The target was a predicted enzyme of the cupin superfamily from Serpentinimonas maccroryi, possibly a single domain of the full protein. The site was an arginine-rich patch made up of strands, a short helix and the adjoining loops.

Target sequence: MSEHDLFRFGPLPSGEPELSRPRRDRRIAGLPLRQTWDLLDAPLQGARTFSTGLWRCEVGEWAIAFGPTEREVFTVLEGRCRIRRDDGSHVEAGPGQTIHIPPGFTGSFQVLEAVLKVYVIVE

The binder was a nanobody (VHH) that started from this sequence: QVQLQESGGGLVQAGGSLRLSCAASGSFTSDDELDWDRQAPGKQRELVATIDSDGDTEYADSVKGRFTISRDNAKNTVYLQMNSLKPEDTAVYYCNALVPKDEFILLVYWGQGTQVTVSS

Folding the sequences together gives this model.
Amino acid sequence: MSEHDLFRFGPLPSGEPELSRPRRDRRIAGLPLRQTWDLLDAPLQGARTFSTGLWRCEVGEWAIAFGPTEREVFTVLEGRCRIRRDDGSHVEAGPGQTIHIPPGFTGSFQVLEAVLKVYVIVE
Amino acid sequence: QVQLQESGGGLVQAGGSLRLSCAASGSFTSDDELDWDRQAPGKQRELVATIDSDGDTEYADSVKGRFTISRDNAKNTVYLQMNSLKPEDTAVYYCNALVPKDEFILLVYWGQGTQVTVSS
Repeated sequence: MSEHDLFRFGPLPSGEPELSRPRRDRRIAGLPLRQTWDLLDAPLQGARTFSTGLWRCEVGEWAIAFGPTEREVFTVLEGRCRIRRDDGSHVEAGPGQTIHIPPGFTGSFQVLEAVLKVYVIVE
Repeated sequence: QVQLQESGGGLVQAGGSLRLSCAASGSFTSDDELDWDRQAPGKQRELVATIDSDGDTEYADSVKGRFTISRDNAKNTVYLQMNSLKPEDTAVYYCNALVPKDEFILLVYWGQGTQVTVSS
């Protein structure tokens, strides 16, 4: 997909996803398979990037650490998840709800029911 | 990209043994991890055994003591020795390669799978 195109995607993904799992040293629970349909990667000034797409993930949990300029907004389309802070508090989202993850965030991503999300990431 | 080819499946009586092989090619290296998963009809795919680049192994509880994963880095091949097979081991067995993308992400490549059927 060109960064200059007007396009629509979702709610269901199509095409071949990139398959991944969390690194062993970051896994807290399960061995969740993640599927990523990265529909646009566009450069921004200062070697930053804008990314958007769809993402599926099995039940599980892994540690996350966002870079100093990395920010994500995602909306849950199916399933349920929590973004957990290091202090044990969390923000939970189900279908139709949106989470913002700020730069420098450390904590975990917990999938309670298999998730489909639309995401936007700047980094 | 990584290509994976499983072999060694078949029909076996309960209590029998099979040895699965998975040959990796393409951009696969000895630093990458290799797993065996399985999927029975109507069930979720589950991890069976893993072996990392240092040769450290992990097993699902349901197969501990019966299955052994090993690798031959010279041949880019992983093996799954399956002993004392039970009807509940019946599944398609998939080889997976886990290739580091960065500090946080392992990319996963799948084989086509090999059928194992254990009759009573």

Every structure and every effect on binding described here came from computation, and none was measured. Residues are numbered sequentially along each chain, not by an antibody scheme.

In the starting model, the binder's CDR3 lay along a target strand, with Phe104, Leu106 and Val108 pairing backbone to backbone with target Arg23, Arg21 and Leu19, respectively. Binder Asp35 and Asp37 formed salt bridges with target Arg21, binder Glu33 and Glu58 with Arg24, and binder Lys101 with Glu18. From the framework, Leu47 rested against target Leu31, and Trp110 against Leu19 and Leu33. Each candidate was built from the best design so far, the reference, and compared with it.

The first replacement, E33Q, reduced predicted binding. Glu33, in the binder's CDR1, had formed a salt bridge with target Arg24. Glutamine has nearly the same shape but no charge, so lost attraction to the arginine was a plausible cause, although the candidate could not be placed reliably enough to check. The starting design remained the reference.

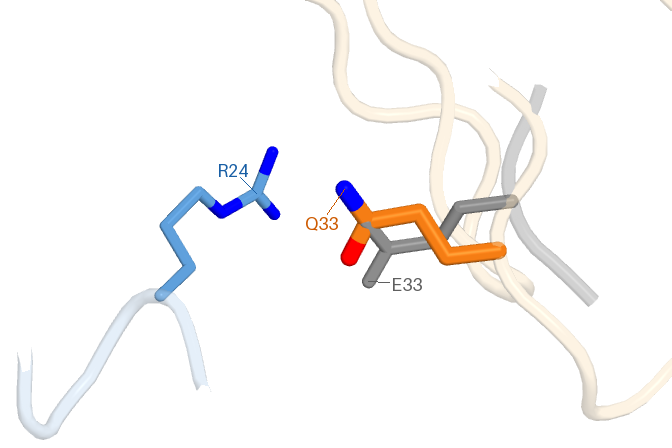
E33Q beside target Arg24, with the old side chain in gray, the new one in orange and the target in blue. In every panel, a dashed line is a polar contact in that particular model; the discussion ignores those that don't recur across predictions.

With D35E, also in CDR1, predicted binding improved. Glu35 kept the salt bridge that aspartate had made with target Arg21, and binder Leu98 now settled against the same arginine. Glutamate carries the same charge one methylene farther out, which probably allowed a better approach to Arg21. This candidate became the reference.

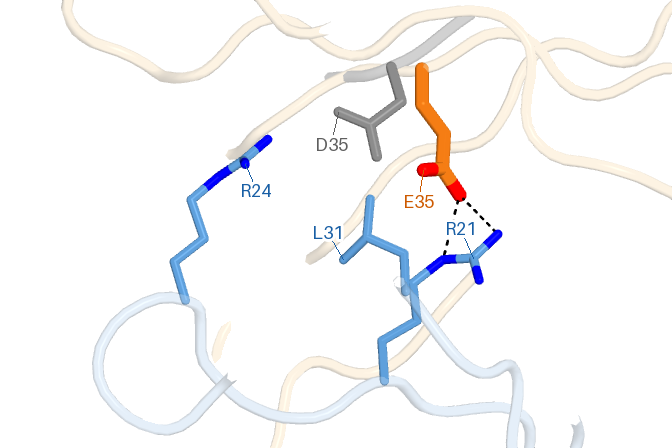
D35E with target Arg21, Arg24 and Leu31.

The I51F+F104P candidate was expected to be a far weaker binder and was dropped. In CDR2, Ile51 had only grazed target Arg24, whereas Phe104 in CDR3 had paired with the backbone of Arg23 and leaned on Arg26. No dependable model of the new complex emerged. Proline lacks both an amide hydrogen and an aromatic ring, making it the likelier culprit, but the replacements were not tested separately.

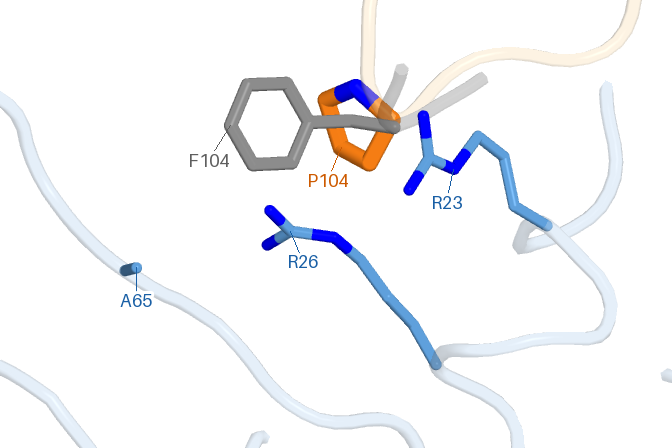
F104P with target Arg23, Arg26 and Ala65.

D32E reduced predicted binding, leaving the reference as it was. Asp32 in CDR1 had no persistent contact with the target, and the position of the altered binder was uncertain. The contacts did not explain why so conservative a replacement was costly.

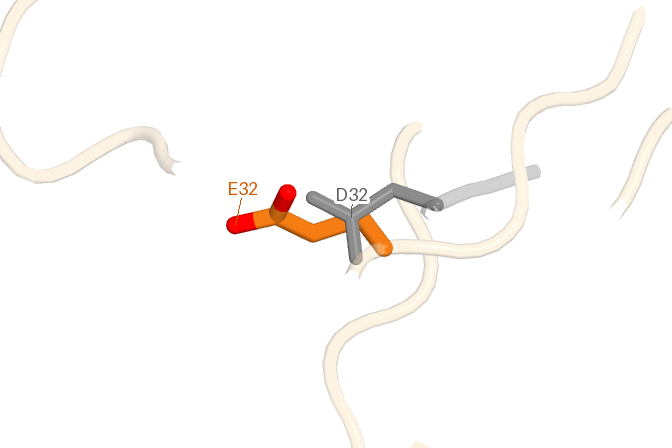
D32E, with no target residue near enough to be drawn.

Predicted binding was also reduced by I51D+E103S, which was not kept. Binder Ile51 had been at the fringe of target Arg24, and Glu103 in CDR3 had a backbone hydrogen bond to Arg26. The new contacts could not be assigned with confidence. A charge at the normally inward-facing position 51 may have been unfavorable, as may the removal of an acid near the arginines.

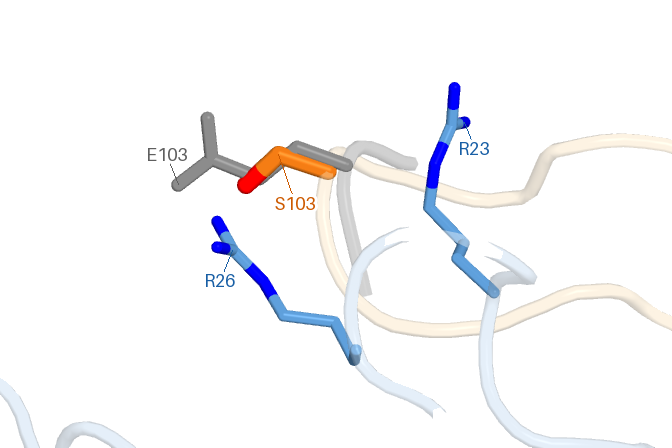
E103S near target Arg23 and Arg26.

I105T, in CDR3, improved predicted binding and was carried forward. Isoleucine had only brushed target Ser20, Arg21, Arg23 and Arg34, while threonine made a hydrogen bond to Arg34. Threonine retains the beta branching that suits an extended chain and adds a hydroxyl, apparently a better match for these polar surroundings. The gain came even though binder Glu103 lost its backbone hydrogen bond to Arg26.

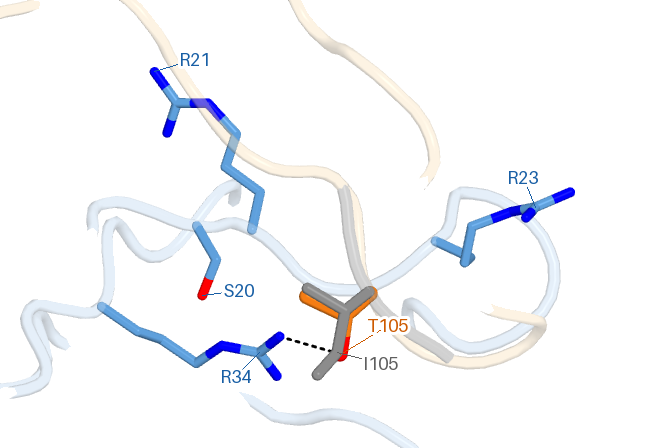
I105T among target Ser20, Arg21, Arg23 and Arg34.

D54G left predicted binding essentially unchanged. Neither aspartate nor glycine at this CDR2 position engaged the target consistently, which fitted the lack of effect from removing the side chain. The reference stood.

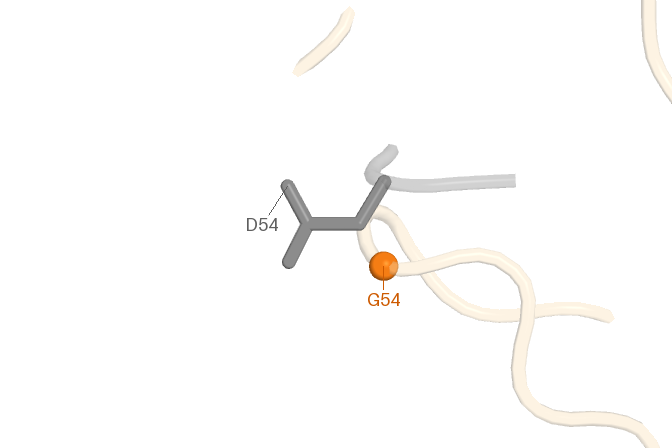
D54G, with no target residue within drawing range.

Next door, S53D likewise made no appreciable difference to predicted binding and was not adopted. Binder residue 53 had no stable target contact before or after. Adding negative charge seemed to offer little, even against a basic site, when the acid had no partner.

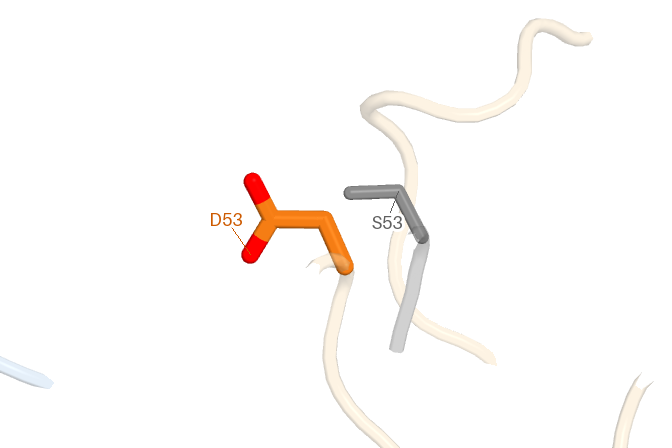
S53D, with no target residue close enough to appear.

The combination D32E+L34F+D56T+V99I was expected to be a stronger binder and became the reference. These positions were spread over all three CDRs, and none held a lasting target contact in either form. An indirect effect on loop shape or internal packing was possible, but the contacts gave no explanation and no single replacement could be credited. D32E had been unfavorable alone, so either its effect depended on the surrounding sequence or the others outweighed it.

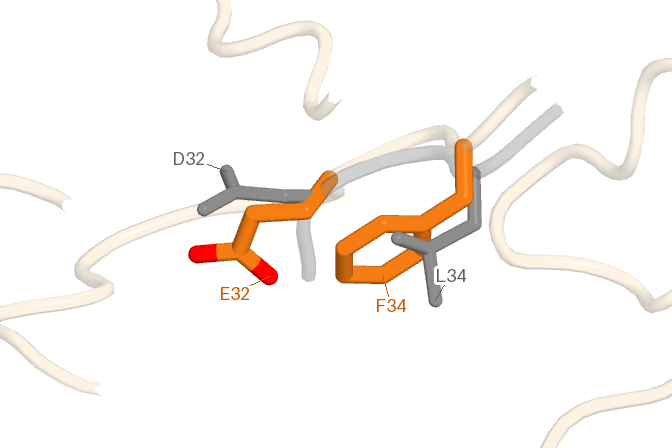
D32E and L34F, with no target residue near enough to show.

Reverting position 35 with E35D reduced predicted binding sharply. The aspartate still formed a salt bridge with target Arg21, and binder Glu103 even regained its backbone hydrogen bond to Arg26, so the contacts alone did not account for the loss. Glutamate had now outperformed aspartate in two backgrounds, suggesting that the reach or geometry of the bridge mattered. Glu35 was retained.

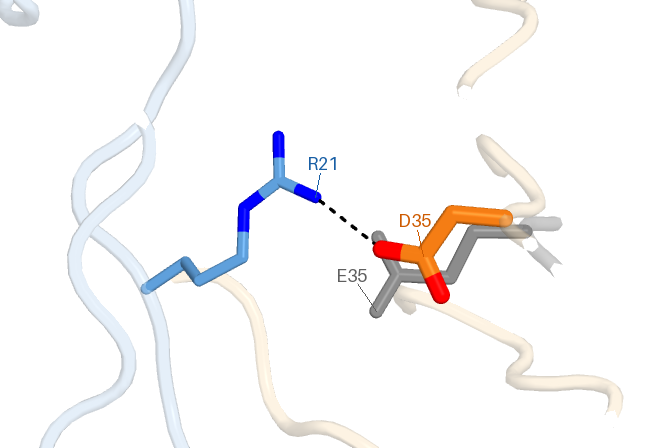
E35D facing target Arg21.

E33G+E35W caused a large reduction in predicted binding and was discarded. It removed the CDR1 carboxylates that had paired with target Arg24 and Arg21, and no trustworthy arrangement of the complex was found. Glycine offers no side chain, and tryptophan puts a bulky neutral ring in place of a charge. Either or both could have been responsible.

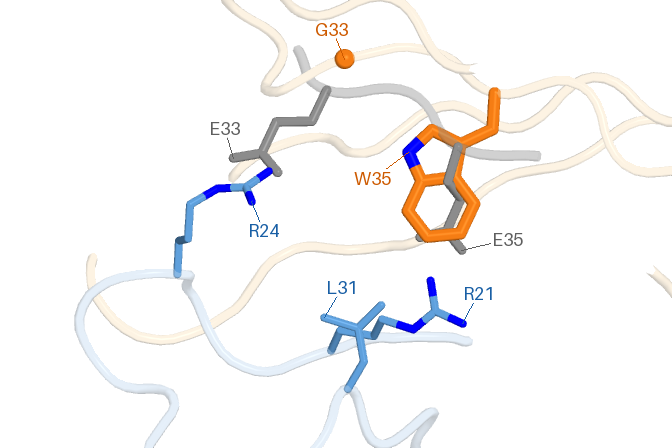
E33G and E35W with target Arg21, Arg24 and Leu31.

Predicted binding improved with D31V+D54G, and both replacements entered the reference. Neither position had a steady hold on the target before or after, but target Arg27 switched its salt bridge from binder Glu58 to Glu33, hinting at a small loop adjustment. D54G had been neutral in an earlier background, which pointed toward Val31 in CDR1 or the combination, though D31V was never tried alone.

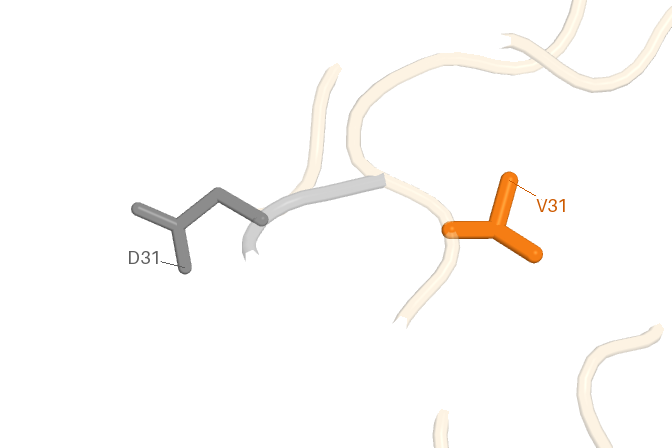
D31V, with the old binder laid onto the new pose and no target residue close enough to draw.

E33S+E35L+L98F+T105L gave a candidate expected to be a much weaker binder, so the reference was kept. Binder Glu33 had bridged to target Arg24 and Arg27, Glu35 and Leu98 had engaged Arg21, and Thr105 had hydrogen-bonded to Arg34. The new complex was too uncertain to interpret. Stripping charged and polar partners from these arginines was a likely cause, but the loss could not be divided among the replacements.

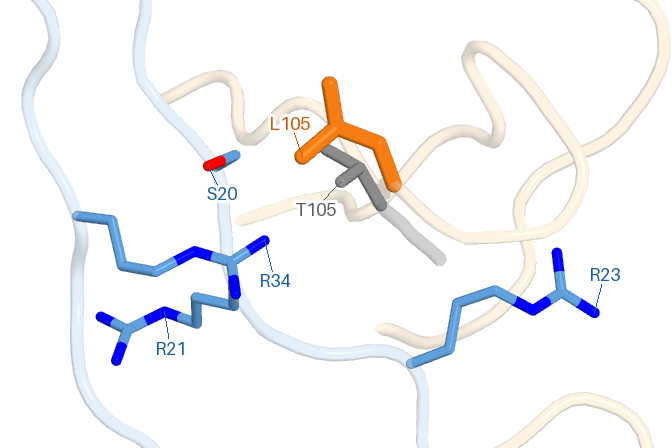
T105L with target Ser20, Arg21, Arg23 and Arg34.

After T29S, predicted binding was about the same. This CDR1 position made no sustained target contact as threonine or serine, so the missing methyl group presumably mattered little. The reference kept Thr29.

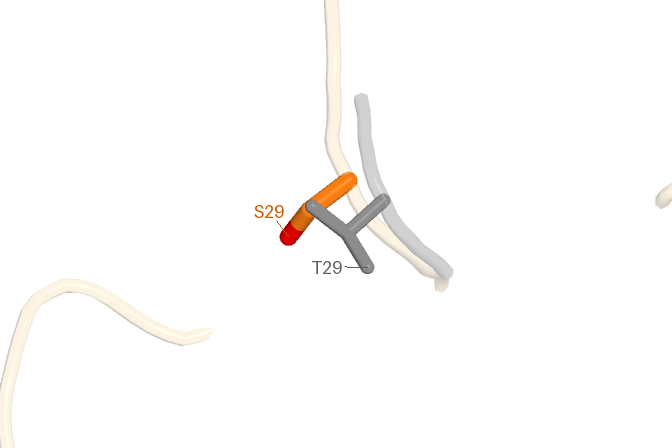
T29S, with no target residue close enough to include.

D52Y, in CDR2, left predicted binding effectively unchanged and was not taken up. Aspartate had made only glancing contact with target Arg24, whereas the tyrosine lay against it. Meanwhile, binder Glu33 lost its salt bridge to Arg24, and Glu103 lost the one it had by then formed with Arg26. The new packing may have roughly offset those losses.

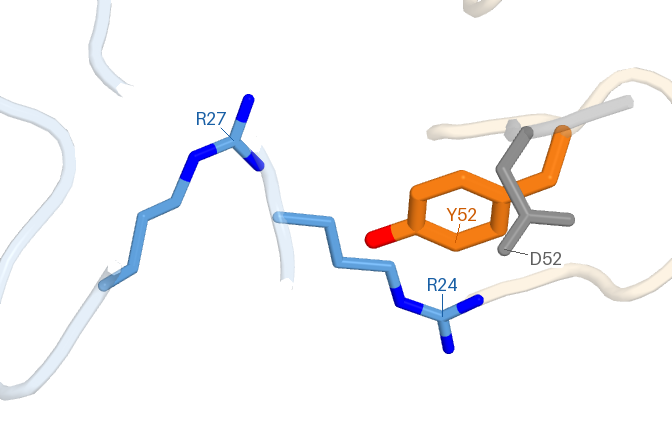
D52Y beside target Arg24 and Arg27.

The E58V candidate was expected to bind about as well as the reference and did not displace it. Valine gave up the CDR2 salt bridge to target Arg24 and found no regular contact of its own, while binder Val108 gained packing against Arg21. The bridge appeared dispensable, perhaps because Glu33 also served Arg24.

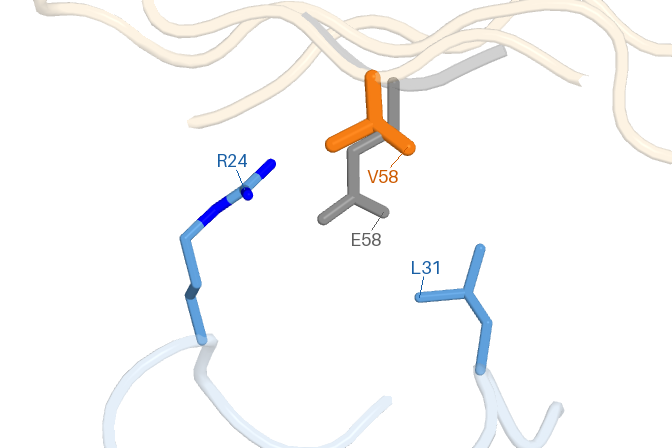
E58V with target Arg24 and Leu31.

A polar replacement at the same position, E58N, also left predicted binding much as it was, and the reference stayed. Asparagine lost the salt bridge to target Arg24, this time with no gain elsewhere. That strengthened the inference that Glu58 contributed little in this background.

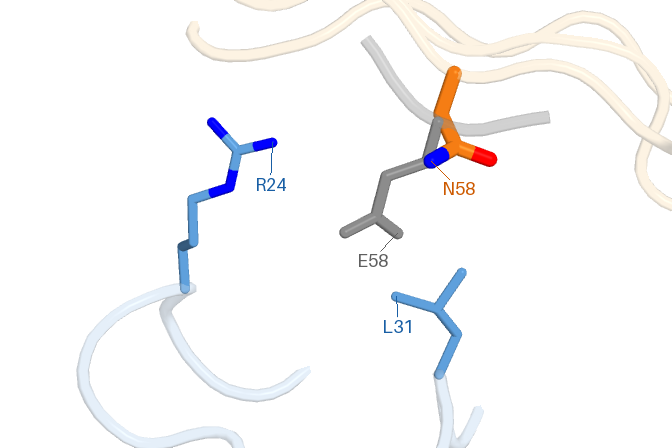
E58N with target Arg24 and Leu31.

With F104W, predicted binding was practically unchanged. Tryptophan preserved the backbone pairing with target Arg23 and the packing against Arg26, and its larger ring reached Ile64 and Ala65. Binder Glu103 also gained a backbone hydrogen bond to Arg26. Why the added contacts brought no benefit was unclear, and Phe104 was kept.

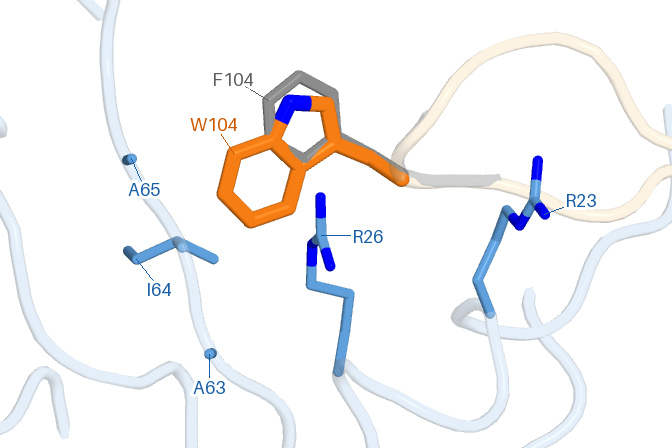
F104W with target Arg23, Arg26, Ala63, Ile64 and Ala65.

The best design overall was the reference established by D31V+D54G, which differed from the start by D31V+D32E+L34F+D35E+D54G+D56T+V99I+I105T. It was expected to be a far stronger binder than the starting nanobody, and its interface was modelled with moderate confidence.

Final sequence: QVQLQESGGGLVQAGGSLRLSCAASGSFTSVEEFEWDRQAPGKQRELVATIDSGGTTEYADSVKGRFTISRDNAKNTVYLQMNSLKPEDTAVYYCNALIPKDEFTLLVYWGQGTQVTVSS

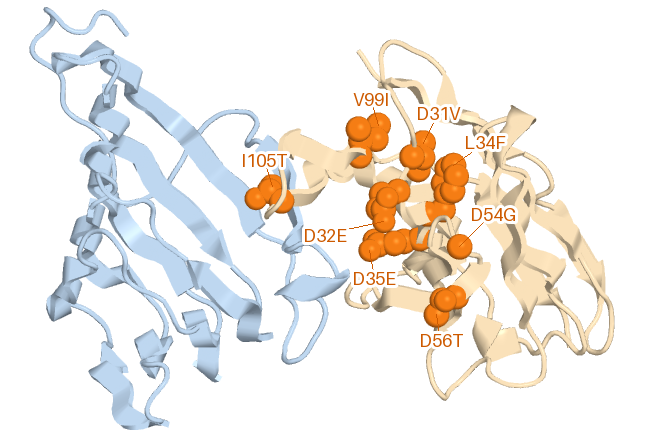
The final complex, with the target in pale blue, the binder in pale orange and the side chains that differ from the start as orange spheres.

Taken together, the predictions favored a binder that laid CDR3 along the target strand and gave the nearby arginines well-placed partners. Binder Phe104, Leu106 and Val108 supplied the backbone pairing, with either phenylalanine or tryptophan serving at 104. Binder Leu47, Val108 and Trp110 covered the target's Leu19, Leu31 and Leu33, and Lys101 paired with Glu18, although these binder residues were never varied.

The clearest side-chain preferences were for glutamate over aspartate at binder position 35, facing target Arg21 alongside binder Leu98; for an acid at 33, near Arg24 and Arg27; and for threonine over isoleucine at 105, within reach of Arg34. The acid at 58 was optional, and neither an extra acid at 53 nor more aromatic surface at 52 or 104 improved predicted binding. Some gains came from loop positions outside the interface, for reasons that remained unresolved. The predictions argued against shortening Glu35 or neutralizing Glu33 and, on the weaker evidence of combined replacements, against hydrophobic residues at 35, proline at 104 and disturbing Ile51.